Interviewer: The target is the VRR-NUC domain-containing protein from Bacillota, with this sequence: MLEKDIEARLVRKVRELGGKAYKFESPGTLGVPDRLVCMPEGTAVFVELKAPGKTPRPNQLHRHQELRALGFPVFGCVDSLEAVDAFIGWLDLFCQINSAILSATLELYQDYQEMLDNAV
The starting design is an antibody Fv, heavy chain and then light chain: VH: EVQLVESGAEVKKPGSSVKVSCMASGGTFSDYAFSWVRQAPGQGLEWMGGILPDTGITNYAQKFQGRVTITADASTSTVYMELSSLRSEDTAVYYCARYDYPDDVDDDFEFGVVWGQGTTVTVSS VL: QSALTQPASLSGSPGQSITISCSGSSSDIRDFEDVSWYQQHPGKAPKLIIYDDSKRPSGVSDRLSGSKSGTTASLTISGLQAEDEADYYCSSGATIRGEVFGGGTKLTVL

Computed backbone of the complex, before any changes:
């Protein structure tokens, strides 16, 4: 089983849930996670994919720690099909729990834009 | 060729339940997402709920929450929808739909949908 | 879940182009993602004709095109033909997390 097989299942299952698992790149910054998972309610989650039995490199672990310190969920070693399925179950639950909070955040952005459009 | 074969037409009394089956042929059953969509006579399409058979994740439209149950049986490649506490307003054609998201890691992928022929459920006294 | 607004009916002559609109709620833009279009002939199941706002499945005529701008999606049918006479539905949202359909548009070819 290759890392690409695990990545393909992640991408497919995120799409089935209505999200997008973008390739995440940061030129000039080593060790960023492989995928940024974005869900319709505004949820953002970072995912590091690995071939079975492989672990994150030291610079990846450092970036994962930085992202977690900023408050983002990071799944730092998704290395099997079962790990993908567990992530998808967690993601579904996480989105349900945060739906009302994310709705309020989006309304705040819309209200701000309306205020700008109406300003004299 | 991929087909969804739904169970036969049903005539039900108010207050009873109906369970419609949708047998999928072709492909690996657990690789797909499924949903149920109904259409009352002369009306539009109405999403009822969906299921990911491999994880067991289900979701239901709020209108049907508490009355609808969607299940899957991988051994028979069959998805079920059970609607309880039937009313005359539940008279409709009930479609199952199967959704295919290819295993493509790039953003340019082809999405597919296959529909069953529909199951007519008539609720009358 | 938010309703999507479509015109109830439209008509056109053979060879014309026609555009069917689909408007999402202005207060909740999350419900207007990855717009799909379905075609339904009388007595038949719906058929997917547009997904991901503008992509056509294999085997769907290039006379059909989709677009989206803000909270409005459009389906355009060019070179209108008799077989285009059908009901058309837009949808938005995740297929198993909550799909919202428009009310449908009956297209008549005169």
């Amino acid at each position: 089983m290759l890392e690409k097989d695990i990545e393909a299942r992640l991408v497919r299952k995120v799409r089935e849930l209505g999200g997008k698992a973008y390739k995440f790149e940061s030129p000039g910054t080593l060790g960023v996670p492989d995928r940024l998972v974005c869900m319709p309610e505004g949820t953002a989650v970072f995912v590091e994919l690995k071939a079975p039995g492989k672990t994150p490199r030291p610079n990846q672990l450092h970036r994962h720690q930085e992202l977690r310190a900023l408050g983002f969920p990071v799944f730092g070693c998704v290395d099997s099909l079962e790990a993908v399925d567990a992530f998808i179950g967690w993601l579904d639950l996480f989105c349900q729990i945060n739906s009302a909070i994310l709705s309020a955040t989006l309304e705040l952005y819309q209200d701000y834009q309306e205020m700008l459009d109406n300003a004299v | 060729e991929v087909q969804l074969v739904e169970s036969g037409a049903e005539v039900k009394k108010p207050g009873s339940s109906v369970k419609v089956s949708c047998m999928a042929s072709g492909g690996t059953f657990s690789d797909y997402a499924f949903s149920w969509v109904r259409q009352a006579p002369g009306q539009g399409l109405e999403w009822m709920g969906g299921i990911l058979p491999d994880t067991g994740i289900t979701n239901y439209a709020q209108k049907f929450q508490g009355r609808v149950t969607i299940t899957a049986d991988a051994s028979t490649s069959t998805v079920y929808m059970e609607l309880s506490s039937l009313r005359s307003e539940d008279t409709a054609v009930y479609y199952c739909a199967r959704y295919d998201y290819p295993d493509d890691v790039d953003d340019d992928f082809e999405f597919g949908v296959v529909w069953g022929q529909g199951t007519t459920v008539t609720v009358s006294s | 879940q938010s309703a999507l607004t479509q015109p109830a009916s439209l008509s056109g002559s053979p060879g014309q182009s026609i555009t069917i609109s689909c408007s999402g709620s202005s207060s909740d833009i999350r419900d207007f993602e990855d717009v799909s279009w379905y075609q339904q002939h009388p007595g038949k199941a719906p058929k997917l004709i547009i997904y991901d706002d503008s992509k056509r499945p294999s085997g769907v005529s290039d006379r059909l095109s989709g677009s989206k701008s803000g909270t409005t999606a459009s389906l355009t049918i060019s070179g209108l033909q008799a077989e285009d006479e059908a009901d058309y539905y837009c949808s938005s949202g995740a297929t198993i997390r909550g799909e919202v359909f428009g009310g449908g548009t009956k297209l008549t070819v005169l």
Every structure and every verdict on binding here comes from computation; nothing has been measured in a laboratory. Step one joins heavy-chain D54Q + light-chain D34Y + light-chain R97N. What do the old residues touch, and what happens?

Designer: Counting straight along each chain, heavy-chain Asp54 in CDR-H2 forms salt bridges with the target's Arg9 and Lys13, though it also sits near Asp85, a like charge. Light-chain Asp34 in CDR-L1 pairs with Lys20. Light-chain Arg97 in CDR-L3 lies on Leu17, hydrogen-bonds to its backbone, and forms salt bridges with Glu41 and Asp92. The triple swap is a much poorer predicted binder, so the start remains the running best. The model no longer settles on a clear pose. One likely factor is that asparagine at 97 has no charge to offer Glu41 and Asp92.

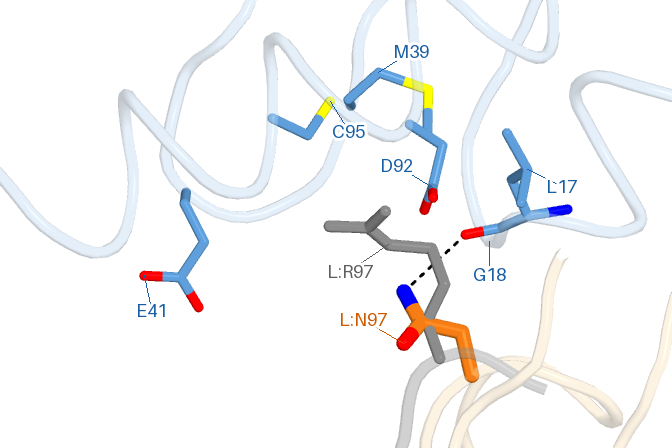
Light-chain R97N near the target's Leu17, Glu41 and Asp92, with the old side chain gray, the new one orange and the target's residues blue. Throughout, dashed lines are the polar contacts of just the one model drawn; only those that persist from model to model count as bonds in the text.

Interviewer: Next come heavy-chain D31W + P102W + V105S. What is there beforehand?

Designer: Asp31 in CDR-H1 makes a backbone hydrogen bond to Arg12. In CDR-H3, Pro102 only grazes Arg12 and Arg15, while Val105 rests on Glu7 and Ala8 and bonds through its backbone to Arg35. Predicted affinity decreases sharply, and the running best is unchanged. Again no reliable pose emerges. Two bulky tryptophans may be hard to fit here, but the step can't say which swap matters most.

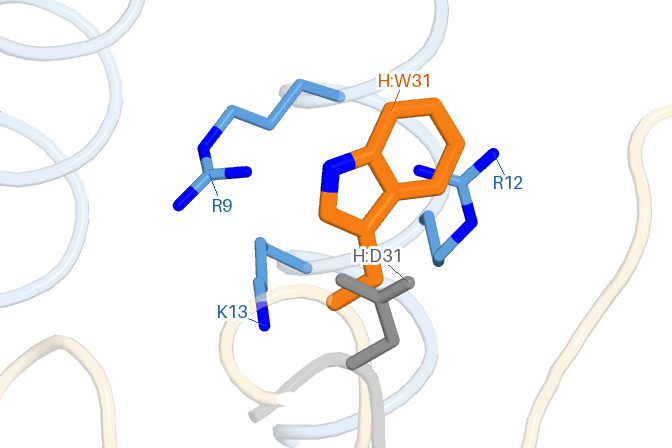
Heavy-chain D31W beside the target's Arg9, Arg12 and Lys13.

Interviewer: Then heavy-chain D103L + F109E, with light-chain D28S?

Designer: Asp103, in CDR-H3, touches Ala8 and forms a salt bridge with Arg12. Phe109, in the same loop, covers Arg15. Light-chain Asp28 has no lasting contact with the target. The combination is inferior by the score, and the running best stays put. Leu103 still lies against Arg12, but Glu109 finds no stable partner and Ser28 changes nothing visible. Leucine can't replace aspartate's charge opposite Arg12, which probably contributes.

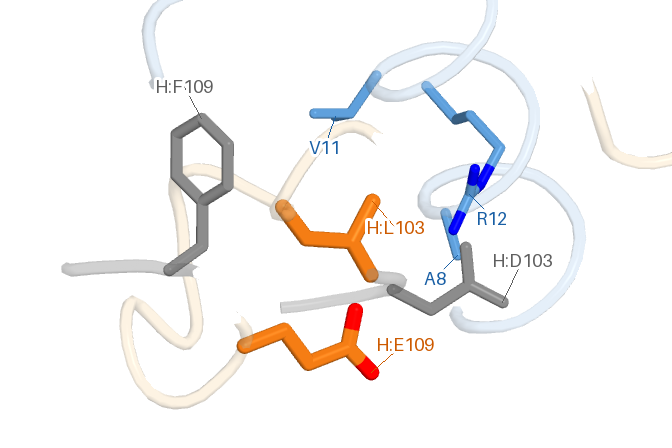
Heavy-chain D103L and F109E near the target's Ala8, Val11 and Arg12, with the old binder laid onto the new pose.

Interviewer: Position 54 returns in the next step: heavy-chain D54K + light-chain D34N + light-chain A94P. That reverses a charge.

Designer: It does. Asp54 pairs with Arg9 and Lys13 but has Asp85 nearby; light-chain Asp34 pairs with Lys20; light-chain Ala94, in CDR-L3, only brushes Leu17 and Gly18. The trio is superior by the score and becomes the running best. Lys54 now forms a salt bridge with Asp85, turning a like-charge clash into an attraction, which may help. Asn34 keeps only slight contact with Arg15 and Lys20, and Pro94 has none that lasts. Elsewhere, heavy-chain Asn59 gains a hydrogen bond to Asp92. The gain belongs to the set, not to lysine alone.

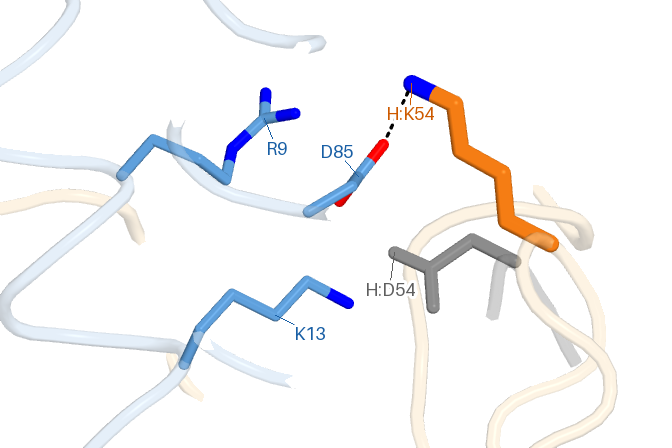
Heavy-chain D54K among the target's Arg9, Lys13 and Asp85.

Interviewer: On that background, light-chain S27L + I96F. Is a larger greasy residue welcome?

Designer: Ser27 in CDR-L1 has no steady partner. Ile96 in CDR-L3 lies on Leu17 and shares a backbone-to-backbone hydrogen bond with Glu16. The pair is predicted to be strongly deleterious, so the running best holds. Leu27 reaches the target's Leu102 and Phe96 still covers Leu17, but the backbone bond to Glu16 disappears. Phenylalanine's extra size may disturb that fit, though Leu27 could share the blame.

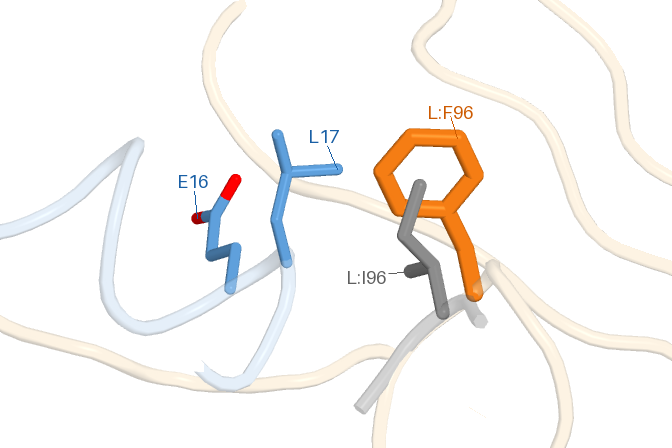
Light-chain I96F at the target's Glu16 and Leu17.

Interviewer: What about heavy-chain D103P + light-chain R30Y + light-chain T95V?

Designer: Asp103 now forms salt bridges with both Arg9 and Arg12. Light-chain Arg30, in CDR-L1, hardly meets Pro40, and light-chain Thr95, in CDR-L3, sits against Leu17 and Gly18. This step is predicted to weaken binding severely, leaving the running best in place. The pose is too uncertain to read new contacts from. Uncharged proline cannot pair with the two arginines, a plausible part of the loss.

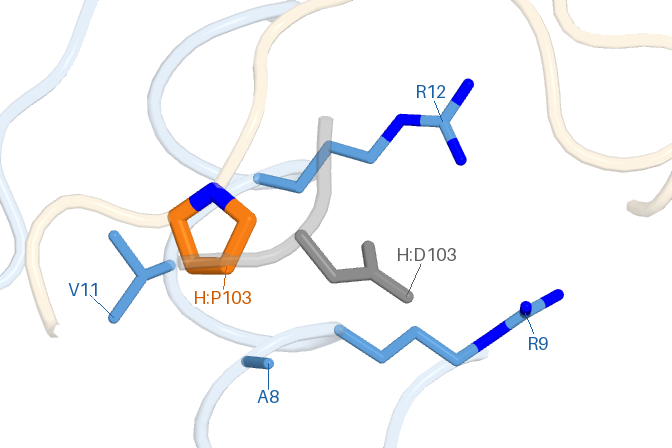
Heavy-chain D103P near the target's Ala8, Arg9, Val11 and Arg12.

Interviewer: Next, heavy-chain Y32R + D104T + light-chain R30N. An arginine facing a basic patch, and an aspartate gone?

Designer: Tyr32, in CDR-H1, has only light contact with Arg12 and Lys13. Asp104, in CDR-H3, has the same with Ala8 and Val11, and light-chain Arg30 with Pro40. Together the swaps make a much better predicted binder, the new running best. Thr104 forms a backbone hydrogen bond to Arg15, and the unchanged Asp31 gains salt bridges with Arg12 and Lys13. Arg32 sits near Arg12, a like charge, so its own contact doesn't explain the gain. The improved contacts of 104 and 31 may, but no swap is isolated.

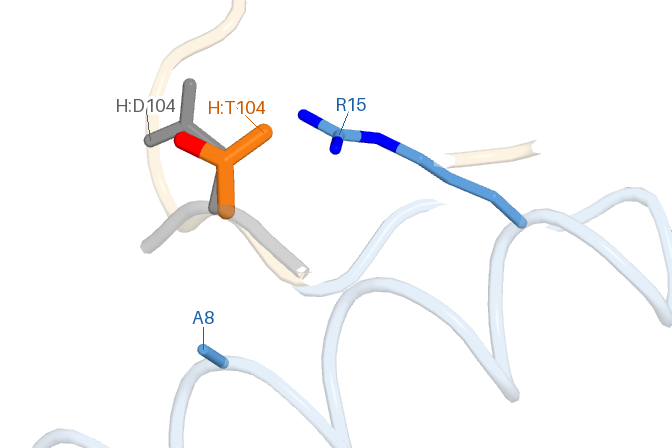
Heavy-chain D104T near the target's Ala8 and Arg15.

Interviewer: Now heavy-chain K54H + T104W + D107Y. What is at stake?

Designer: Lys54 has its salt bridge with Asp85, Thr104 its backbone bond to Arg15, and Asp107, also in CDR-H3, salt bridges with Arg15 and Lys20. By prediction, binding is far weaker, and the running best survives. His54 just grazes Arg9 and Asp85, while Trp104 and Tyr107 hold nothing steadily. Tyrosine lacks the charge that Asp107 offers the basic pair, a likely cost among several.

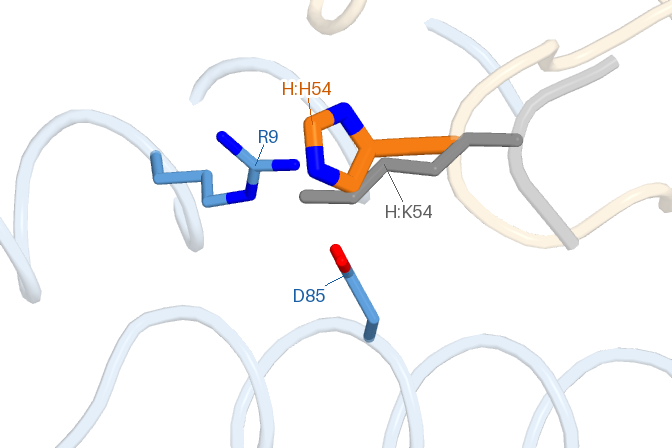
Heavy-chain K54H with the target's Arg9 and Asp85.

Interviewer: Then heavy-chain Y101L + light-chain I96G?

Designer: Tyr101, in CDR-H3, lies across Arg12, Arg15 and Glu16. Ile96 still covers Leu17 and bonds to Glu16 through its backbone. The double swap is a far poorer predicted binder, and the running best carries on. No dependable pose remains. Both swaps remove bulk, and leucine also lacks the aromatic ring, so lost packing is a fair inference.

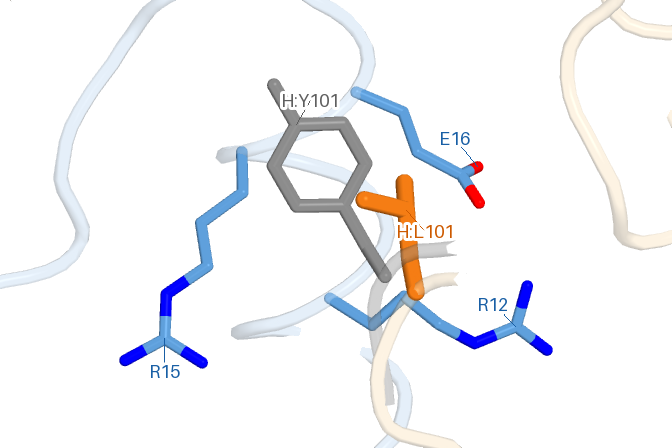
Heavy-chain Y101L by the target's Arg12, Arg15 and Glu16, laid onto the earlier design's pose.

Interviewer: And heavy-chain Y101A + T104M?

Designer: The old contacts are the same: Tyr101 on Arg12, Arg15 and Glu16, and Thr104's backbone on Arg15. Predicted affinity decreases greatly; the running best stays. Ala101 scarcely meets Arg12, and Met104 only skims Ala8 and Val11. Alanine is probably too small to cover what tyrosine covers, although Met104 also loses the bond to Arg15.

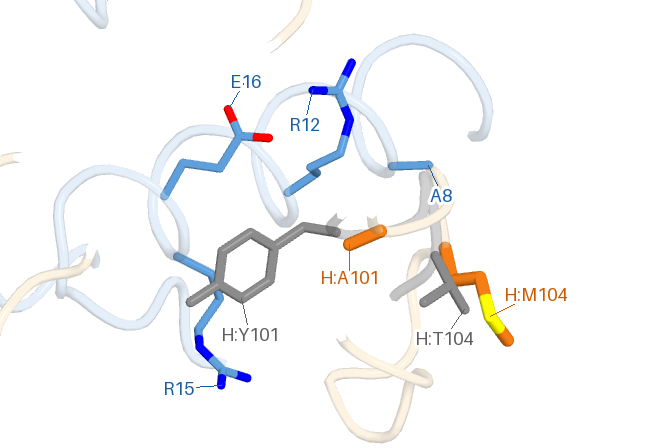
Heavy-chain Y101A and T104M near the target's Ala8, Arg12, Arg15 and Glu16.

Interviewer: Does a long, charged side chain fare differently at 101? The step is heavy-chain N59S + Y101K + D107Y.

Designer: Asn59, in CDR-H2, hydrogen-bonds to Asp92 and Gln96; Tyr101 and Asp107 have the contacts already described. The trio is predicted to be highly deleterious, and the running best is kept. The pose is again unclear. Lysine brings positive charge towards Arg12 and Arg15, which probably doesn't suit them, but the other swaps may hurt too.

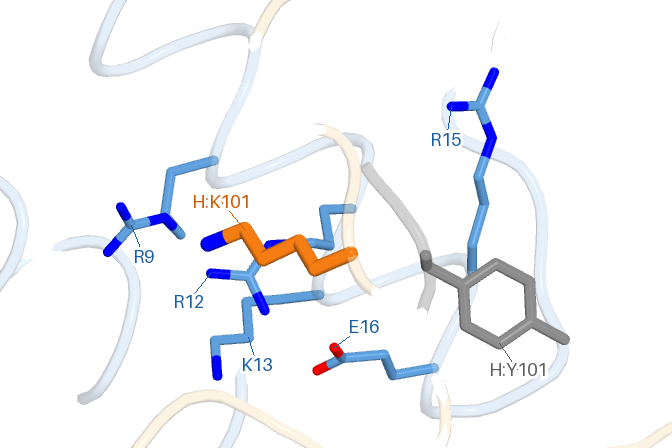
Heavy-chain Y101K near the target's Arg12, Arg15 and Glu16, laid onto the earlier design's pose.

Interviewer: Next, heavy-chain D31G + D103E + D106V.

Designer: Asp31 forms salt bridges with Arg9, Arg12 and Lys13, despite Asp85 nearby. Asp103 pairs with Arg9 and Arg12, and Asp106, in CDR-H3, bonds to Arg15 through its backbone. The result is much inferior by the score, with no change to the running best. The model finds no firm pose. Glycine removes a negative charge from a strongly basic patch, a likely contributor; Glu103 keeps its charge, so its share is unclear.

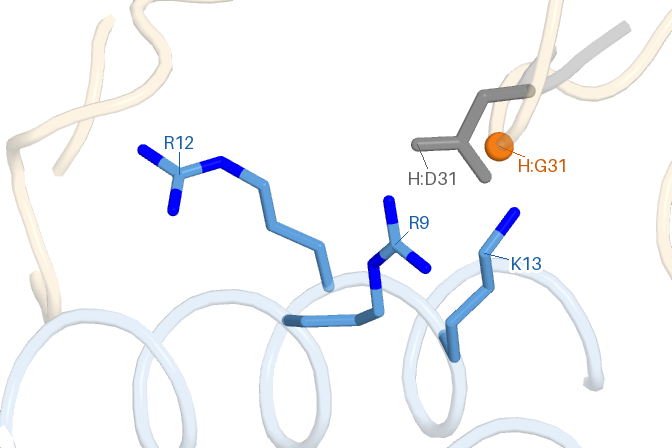
Heavy-chain D31G beside the target's Arg9, Arg12 and Lys13.

Interviewer: Heavy-chain F111L + light-chain V35I looks quieter. Do these touch the target?

Designer: Neither old residue does, though Phe111 is in CDR-H3 and Val35 in CDR-L1. Still, the pair is predicted to strengthen binding, and it becomes the running best. Leu111 and Ile35 make no steady target contact either, and a few light-chain contacts nearby even drop away. The contacts don't explain this gain.

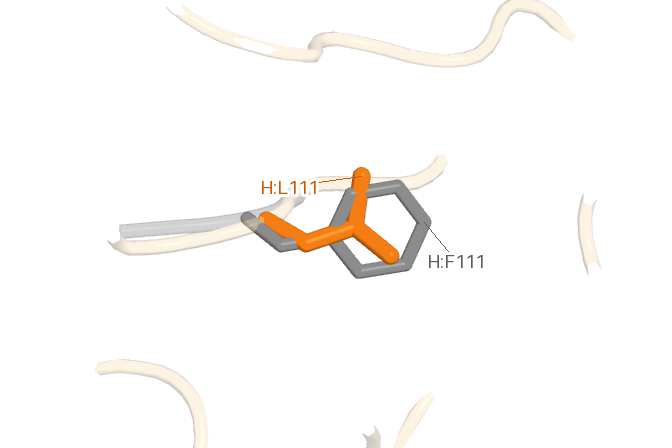
Heavy-chain F111L, with no target residue close enough to be drawn.

Interviewer: And heavy-chain T104K + light-chain F32H?

Designer: Thr104 has its backbone bond to Arg15, and light-chain Phe32, in CDR-L1, rests on Lys20. This is a much poorer predicted binder, so the running best stands. His32 still covers Lys20, whereas Lys104 loses the bond and merely brushes Ala8 and Val11. Another positive charge near a basic patch may be unwelcome, but the two swaps aren't separated.

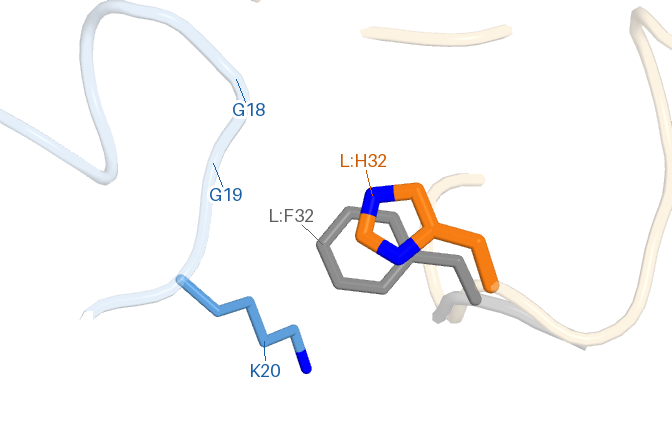
Light-chain F32H near the target's Gly18, Gly19 and Lys20.

Interviewer: So which design finishes as the overall best?

Designer: The one carrying heavy-chain Y32R + D54K + D104T + F111L and light-chain R30N + D34N + V35I + A94P. It is a far better predicted binder than the start: VH: EVQLVESGAEVKKPGSSVKVSCMASGGTFSDRAFSWVRQAPGQGLEWMGGILPKTGITNYAQKFQGRVTITADASTSTVYMELSSLRSEDTAVYYCARYDYPDTVDDDFELGVVWGQGTTVTVSS VL: QSALTQPASLSGSPGQSITISCSGSSSDINDFENISWYQQHPGKAPKLIIYDDSKRPSGVSDRLSGSKSGTTASLTISGLQAEDEADYYCSSGPTIRGEVFGGGTKLTVL

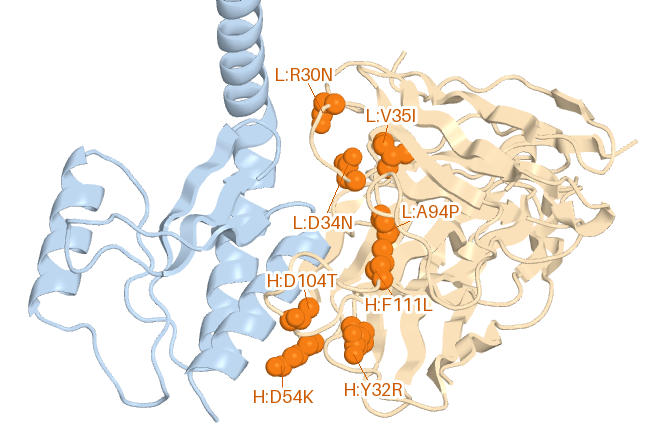
The whole final complex, with the target pale blue, the binder pale orange and the side chains that differ from the start shown as orange spheres.

Interviewer: What does this target want from a binder?

Designer: The predictions favor negative charge against its basic patch: heavy-chain Asp31 and Asp103 facing Arg9 and Arg12, and Asp107 facing Arg15 and Lys20. Every swap tried at those positions sits in a losing step, always with company. At 54, lysine suits Asp85, and histidine loses that salt bridge. At 101, keep tyrosine: leucine, alanine and lysine all appear in much poorer designs. At 104, threonine holds a backbone bond to Arg15 that tryptophan, methionine and lysine each lose. On the light chain, keep medium-sized, greasy Ile96 on Leu17, since phenylalanine and glycine both coincide with large predicted losses, and keep Arg97, which also covers Leu17. Avoid stripping aspartates from the basic patch or shrinking Tyr101. But not every aspartate is needed: 54, 104 and light-chain 34 all change in steps that improve the prediction. Since swaps always arrive together, these remain leanings, not proofs.